Fitting a helical minibinder to a DUF423 protein

The site on this Ochrophyta DUF423 domain-containing protein posed a mixed chemical problem. A binder had to cover a largely hydrophobic helical surface while also accommodating a polar edge of arginine, asparagine and threonine.

Target sequence: MVWHVVAALSGASGVGLGAIGAHRLKNKTEKEKNDWNTATRYQLIHSLALAVLPAYQRSNARTAAGVLFTSGIILFSGSIYTYILTDNIKMSGAAPLGGMAFIAGWLSLALLKR

Starting 64-residue minibinder: SLEEFARRVEEVAEEGEEEEEEADRRYEEGESPVEVALDLVVKLVERVEKKLGPVARKLASHLF

Structure prediction before any mutation:
């Protein structure tokens, strides 16, 4: 039930962050610009995945997908935004965990029922 | 190991059911949807980092 609200907040912020990538990162390296674009792309893809979860029956697998997609957005995309804004690559340390969370979330999706 | 990661994912999902149920209850009782959603996000990320972070850091040391 609340997953569509989480999706709305994440989706809207993802659009805004994408605009920042296009207009405000001119002084960043090509790697940083590419990483920012990857972060916004993954945030938006998984925001959409969260938005569709309410179409499925409540289940442990649906909860798992919601938890994992949400955490993936924060840990993967959030850590990338942070490292770029602070010019400190160590701030990206949570990104691998976020990526693994995304993968587990998609696998959990296979178990959903309508 | 990947097996330990998968086991901890299941634990996180089980713990997340309680948080989802509480969030749905607050939403149905008329609390602000944005406030309920943000509180849920914070709790879920904390659980994932706590349960999965140690295993993920160990696995990441082999990838980087």
């Amino acid at each position: 039930m609340v997953w569509h609200v989480v999706a709305a907040l994440s989706g809207a912020s993802g659009v805004g962050l994408g605009a920042i990538g296009a207009h405000r990162l001119k002084n960043k390296t090509e790697k940083e610009k590419n990483d920012w674009n990857t972060a916004t792309r993954y945030q938006l893809i998984h925001s959409l995945a969260l938005a569709v979860l309410p179409a499925y029956q409540r289940s442990n697998a649906r909860t798992a997908a919601g938890v994992l997609f949400t955490s993936g957005i924060i840990l993967f995309s959030g850590s990338i935004y942070t490292y770029i804004l602070t010019d400190n690559i160590k701030m990206s340390g949570a990104a691998p965990l976020g990526g693994m969370a995304f993968i587990a979330g998609w696998l959990s999706l296979a178990l959903l029922k309508r | 190991s990947l097996e330990e990661f998968a086991r901890r994912v299941e634990e996180v999902a089980e713990e997340g059911e309680e948080e989802e149920e509480e969030a749905d209850r607050r939403y149905e009782e008329g609390e602000s949807p944005v406030e309920v959603a943000l509180d849920l996000v914070v709790k879920l990320v904390e659980r994932v980092e706590k349960k999965l972070g140690p295993v993920a850091r160990k696995l990441a040391s082999h990838l980087f």

The binder's first helix ran past the polar edge, and its second lay along the hydrophobic surface. Each round mutated the best design so far, called the template. All structures and binding changes here were computed, not measured in the lab.

Round 1 tried G53→I in the binder's second helix, where the glycine grazed target L97. The variant's predicted affinity came out far behind the template's. No reliable pose emerged, but a bulky branched side chain probably had no room there.

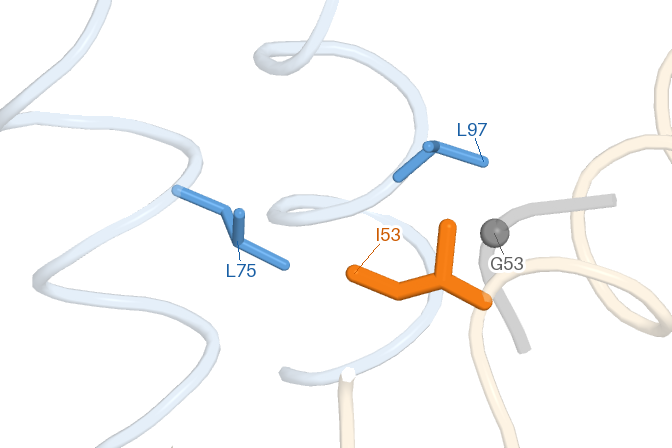
G53→I near target L75 and L97, with the old side chain gray, the new one orange and target residues blue. In every panel, a dashed line is a polar contact in that particular model; only those that persist from model to model count as bonds in the text.

Round 2 made A13→Y in the first helix, where the alanine rested against target A64. Modelled recognition of the target was far poorer. The binder could not be placed with confidence, suggesting that a ring did not fit where two methyl groups had met.

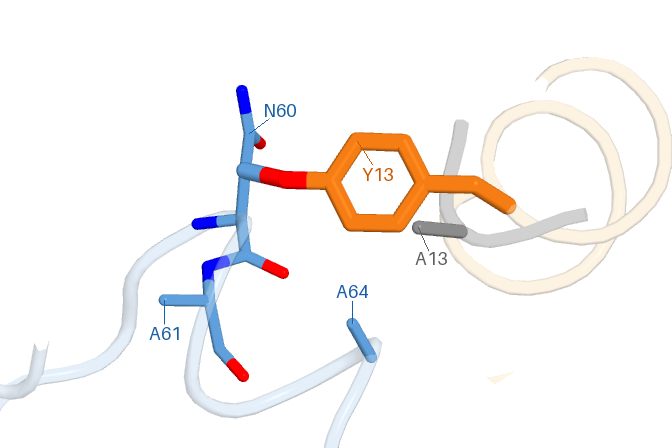
A13→Y with target N60, A61 and A64.

Round 3 tested V45→L, at a second-helix valine touching target S71, I74 and L75. Introduced into the template, it produced a predicted loss in binding. There was no dependable pose to inspect, though leucine's longer reach may have crowded the target helix.

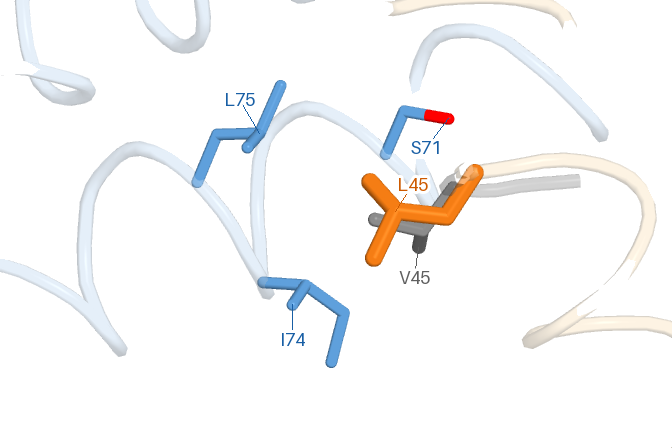
V45→L with target S71, I74 and L75.

Round 4 paired V41→I with V45→T. Binder V41 touched target V6, T70 and I74, while V45, a turn along, met target S71, I74 and L75. The pair made for a better predicted binder and became the template. Isoleucine kept the same partners, and threonine let go of target S71. An extra carbon may have improved packing, and threonine offered polarity at valine's size, but neither was tested alone.

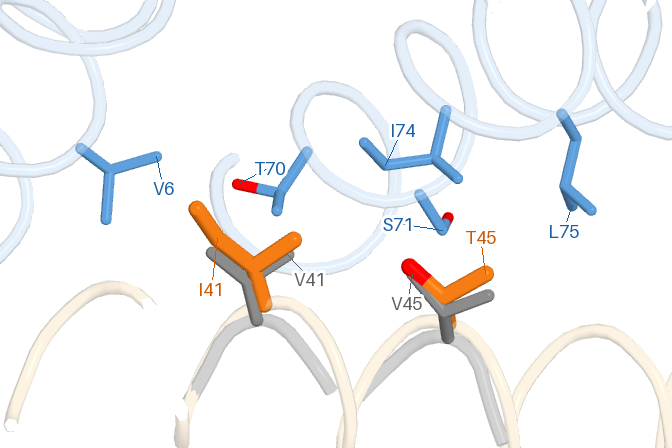
V41→I and V45→T with target V6, T70, S71, I74 and L75.

Round 5 combined E20→Q and L44→N. In the first helix, E20 hydrogen-bonded to target W3 and T63 and formed salt bridges with target R58 and R62. In the second, L44 lay against target W3 and V67. Computed affinity fell behind the template's. The glutamine held only target W3, the asparagine only target V67, and nearby contacts shifted. Lost charge pairing, reduced cover for the tryptophan, or both could explain it.

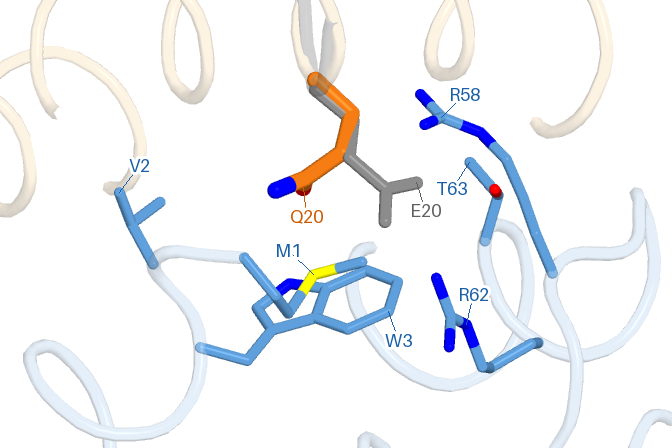
E20→Q with target W3, R58, R62 and T63.

Round 6 put A37→Q into the second helix, where the alanine sat against target V5 and V6. Predicted recognition was much poorer. No trustworthy pose was found; presumably the helices approached too closely here to admit a long polar side chain.

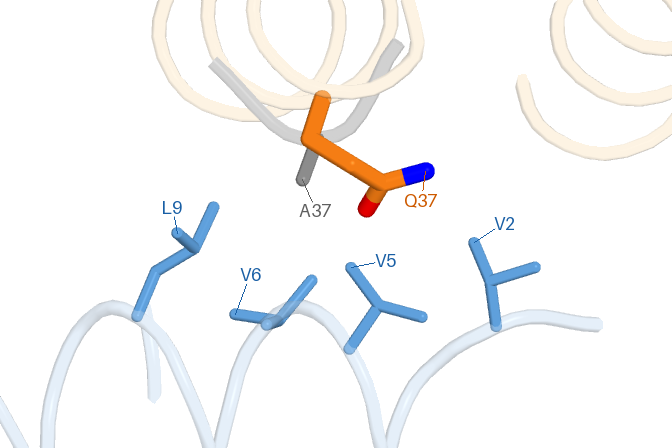
A37→Q with target V2, V5, V6 and L9.

Round 7 brought E17→Y and E21→Y to the first helix. Binder E17 hydrogen-bonded to target N60 and touched target T63, while binder E21 paired with target R58. Together they produced no net change in modelled binding, so the template stayed. The new Y17 spread over target R58, S59, N60 and T63, and Y21 leaned on that same arginine. Broader packing may have offset the lost polar bonds.

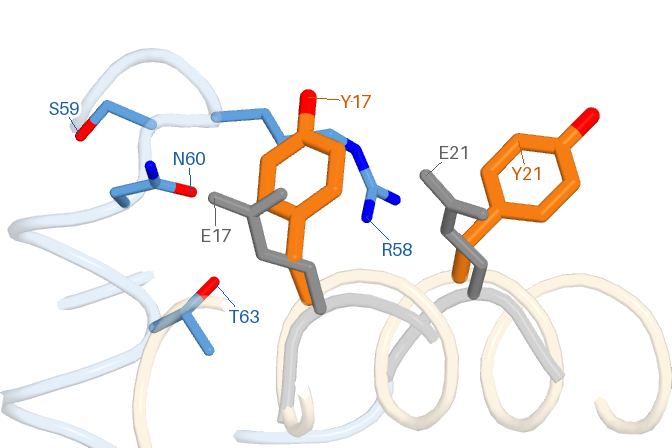
E17→Y and E21→Y with target R58, S59, N60 and T63.

Round 8 tried Y27→K, late in the first helix, where the ring touched target V5. This made for a worse binder in the prediction. Lysine hydrogen-bonded to the backbone of target M1 instead, and binder E20 lost its salt bridge to target R58. A hydrogen bond competing with water was probably poor compensation for hydrophobic contact.

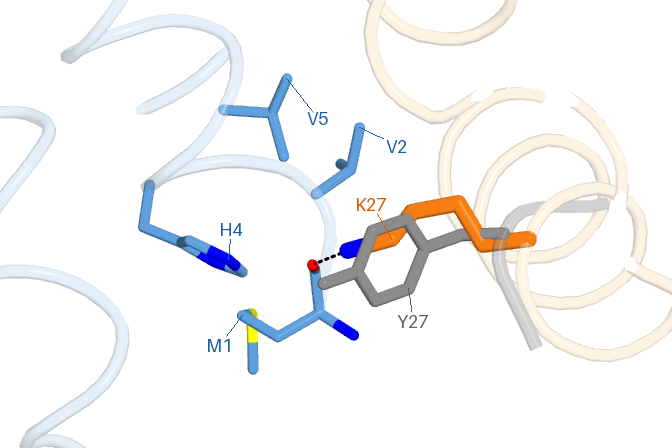
Y27→K with target M1, V2, H4 and V5.

Round 9 joined V9→A with E21→M in the first helix. The valine only brushed target L68, and the glutamate formed a salt bridge with target R58. Predicted affinity came out behind the template's. Alanine made no lasting contact, and methionine scarcely reached the arginine. Unlike the earlier tyrosine, it offered little packing in exchange for the charge, though shrinking the valine could also have been responsible.

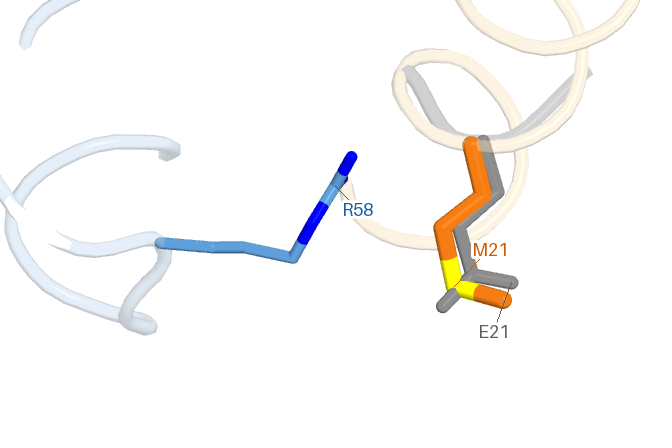
E21→M with target R58.

Round 10 tested Y27→M, again replacing the ring that lay on target V5. Modelled recognition was better, and the mutation was kept. Methionine touched both target V2 and V5. Given the lysine result, the likely advantage was a chain that was nonpolar as well as flexible, able to settle against both valines.

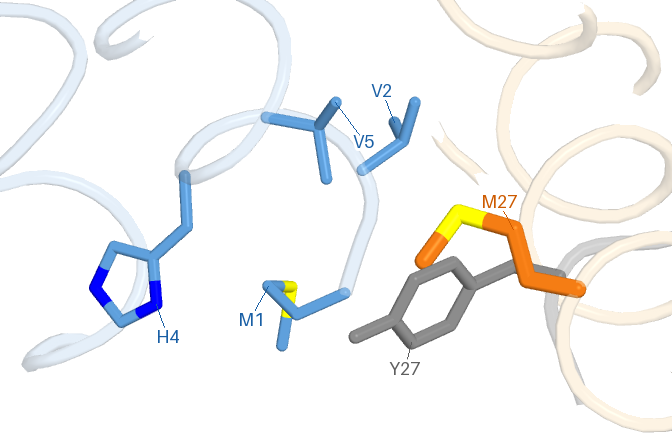
Y27→M with target M1, V2, H4 and V5.

Round 11 combined A13→Q, facing target A64, with A56→N, at a second-helix alanine against target L97 and M100. They produced a large predicted loss in binding. Both new residues kept the old partners, and glutamine also reached target N60. Larger polar groups probably suited these close nonpolar contacts badly, although the cost could not be assigned to either.

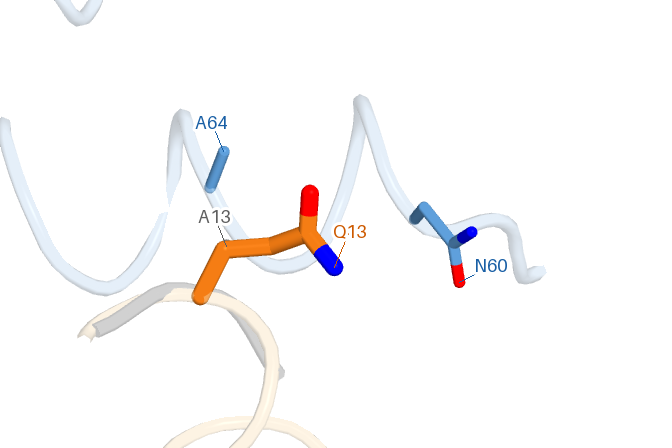
A13→Q with target N60 and A64.

Round 12 made R57→Y, at a second-helix arginine with no persistent target contact. It made for a better modelled binder and entered the template. Tyrosine lay across target A94, P96 and L97, and binder F5 picked up target A104. Aromatic rings sit well against proline and aliphatic groups, so covering this patch plausibly explained the gain.

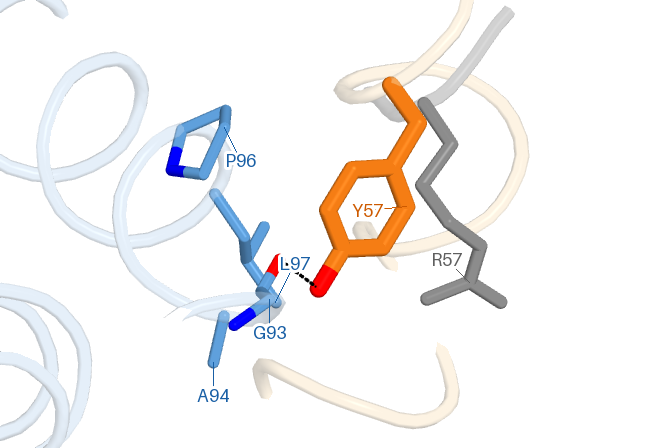
R57→Y with target G93, A94, P96 and L97.

Round 13 tried E49→I in the second helix, where the glutamate leaned on target L97. Computed affinity trailed the template's. Isoleucine kept that contact and added target L75, while binder Y57 lost target A94. The tyrosine may have been disturbed, but the contacts gave no clear explanation.

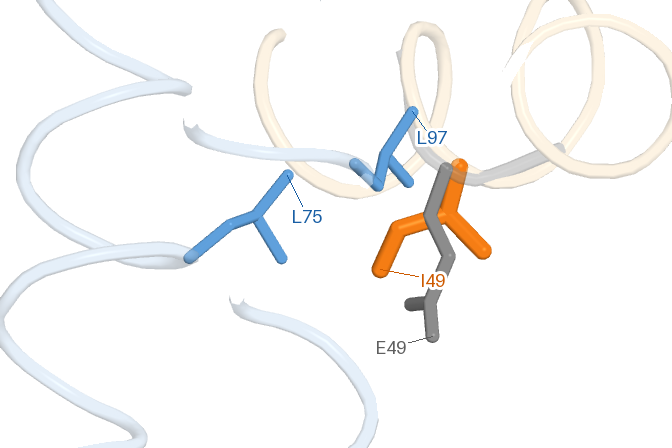
E49→I with target L75 and L97.

Round 14 tested V34→A, early in the second helix, where the valine met target L9. Predicted recognition was intact, and the template was left as it was. Alanine only skimmed target V5 and L9, while binder A37 gained contact with target V6, perhaps making up the difference.

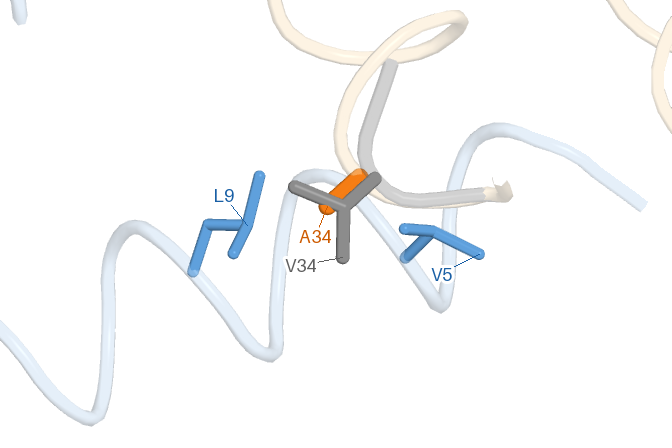
V34→A with target V5 and L9.

Round 15 paired A56→G with K58→E in the second helix. The alanine now rested on target M100, and the lysine had no stable partner on the target. The pair produced a gain in computed binding and was carried forward. Glycine lightly touched target L97 and M100, and glutamate stayed unengaged. Target P96 lost binder Y57 but gained binder A60. Removing a methyl may have let the helix resettle, or the charge reversal may have acted at a distance.

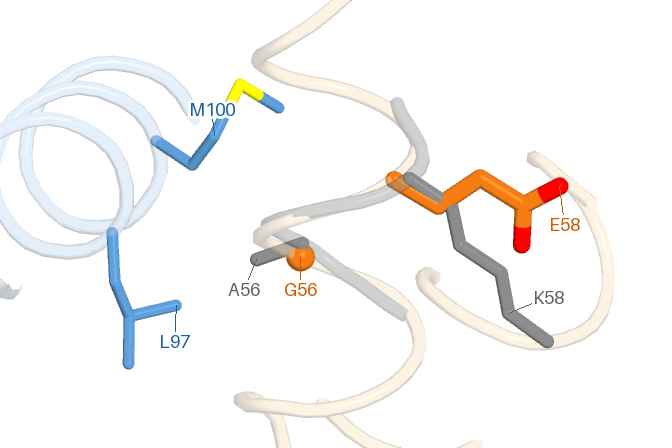
A56→G and K58→E with target L97 and M100.

Round 16 applied T45→V and G56→A, restoring two starting residues. The threonine touched target I74 and L75, and the glycine grazed target L97 and M100. This made for a worse predicted binder. Yet valine regained target S71, alanine sat more firmly on both partners, and binder E20 and Y57 recovered target R58 and P96, respectively. The contacts did not explain the loss, but at least one of binder T45 and G56 apparently mattered.

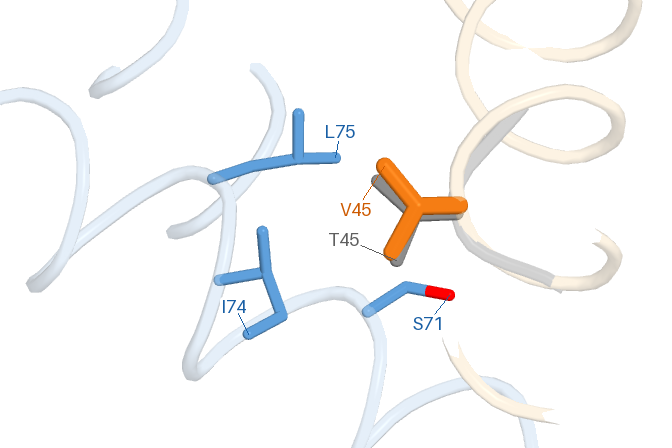
T45→V with target S71, I74 and L75.

Round 17 combined E46→K, at a second-helix position without steady target contact, and E49→I, at the glutamate beside target L97. Predicted affinity came out even, and neither was kept. Isoleucine switched to target L75, and binder E20 regained its salt bridge to target R58. Binder Y57 traded target A94 for P96 and a hydrogen bond to the target's G93 backbone. Either the lysine or the newer template may have cushioned the isoleucine's earlier cost.

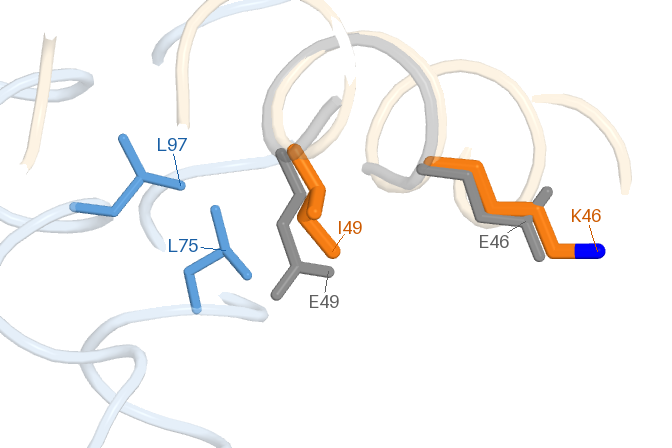
E49→I and E46→K with target L75 and L97.

Round 18 tried L44→D with E46→K. The leucine lay against target W3 and V67, while the glutamate had no regular target partner. Modelled recognition was about the same, leaving the template unchanged. Aspartate kept only target V67, and lysine remained free. Binder A13 and A37 gained target N60 and V6, respectively, while binder E17 lost its hydrogen bond to target N60. The leucine thus looked replaceable, hinting that E20→Q had been the costlier half of round 5.

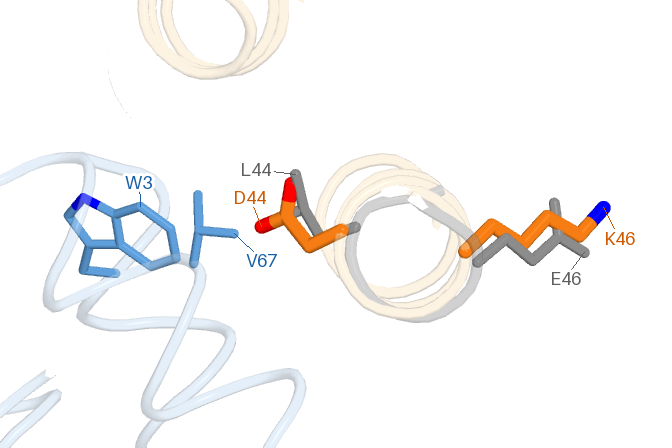
L44→D and E46→K with target W3 and V67.

The best design overall came from round 15 and carried Y27→M, V41→I, V45→T, A56→G, R57→Y and K58→E. It was predicted to bind far better than the start, with a confidently modelled interface.

Final sequence: SLEEFARRVEEVAEEGEEEEEEADRRMEEGESPVEVALDLIVKLTERVEKKLGPVGYELASHLF

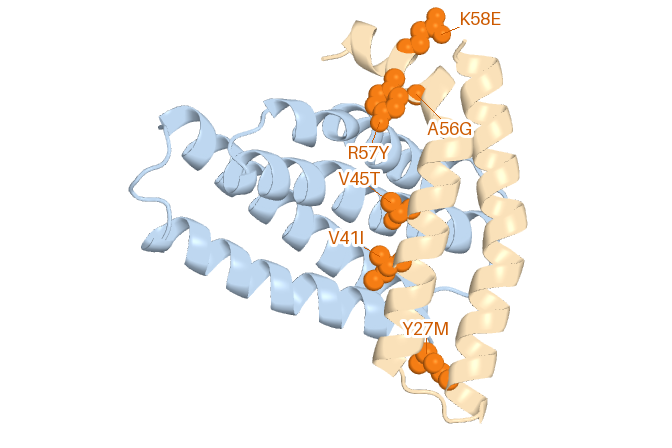
The final complex, with the target pale blue, the binder pale orange and side chains that differ from the start as orange spheres.

For this target, the predictions favored a closely fitted nonpolar core beside an acidic edge. Binder L40, I41, T45 and V48 covered the surface running from target V2 and W3 to I74 and L75, with I41 and T45 supported as a pair. At the edge, binder E20 and D24 paired with target R62 and R58, respectively, while binder positions 17 and 21 jointly accepted tyrosines. The clearest individual gains came from a flexible nonpolar residue at binder position 27, against target V2 and V5, and an aromatic at binder position 57, near target A94 and L97.

The predictions also favored very small residues at binder positions 13, 37, 53 and probably 56, where glycine helped in combination with binder E58. They disfavored bulk at those sites, along with leucine at 45, lysine at 27 and isoleucine on its own at 49, whereas binder positions 34 and 44 appeared more forgiving. Added contact alone was an unreliable guide to a better predicted binder.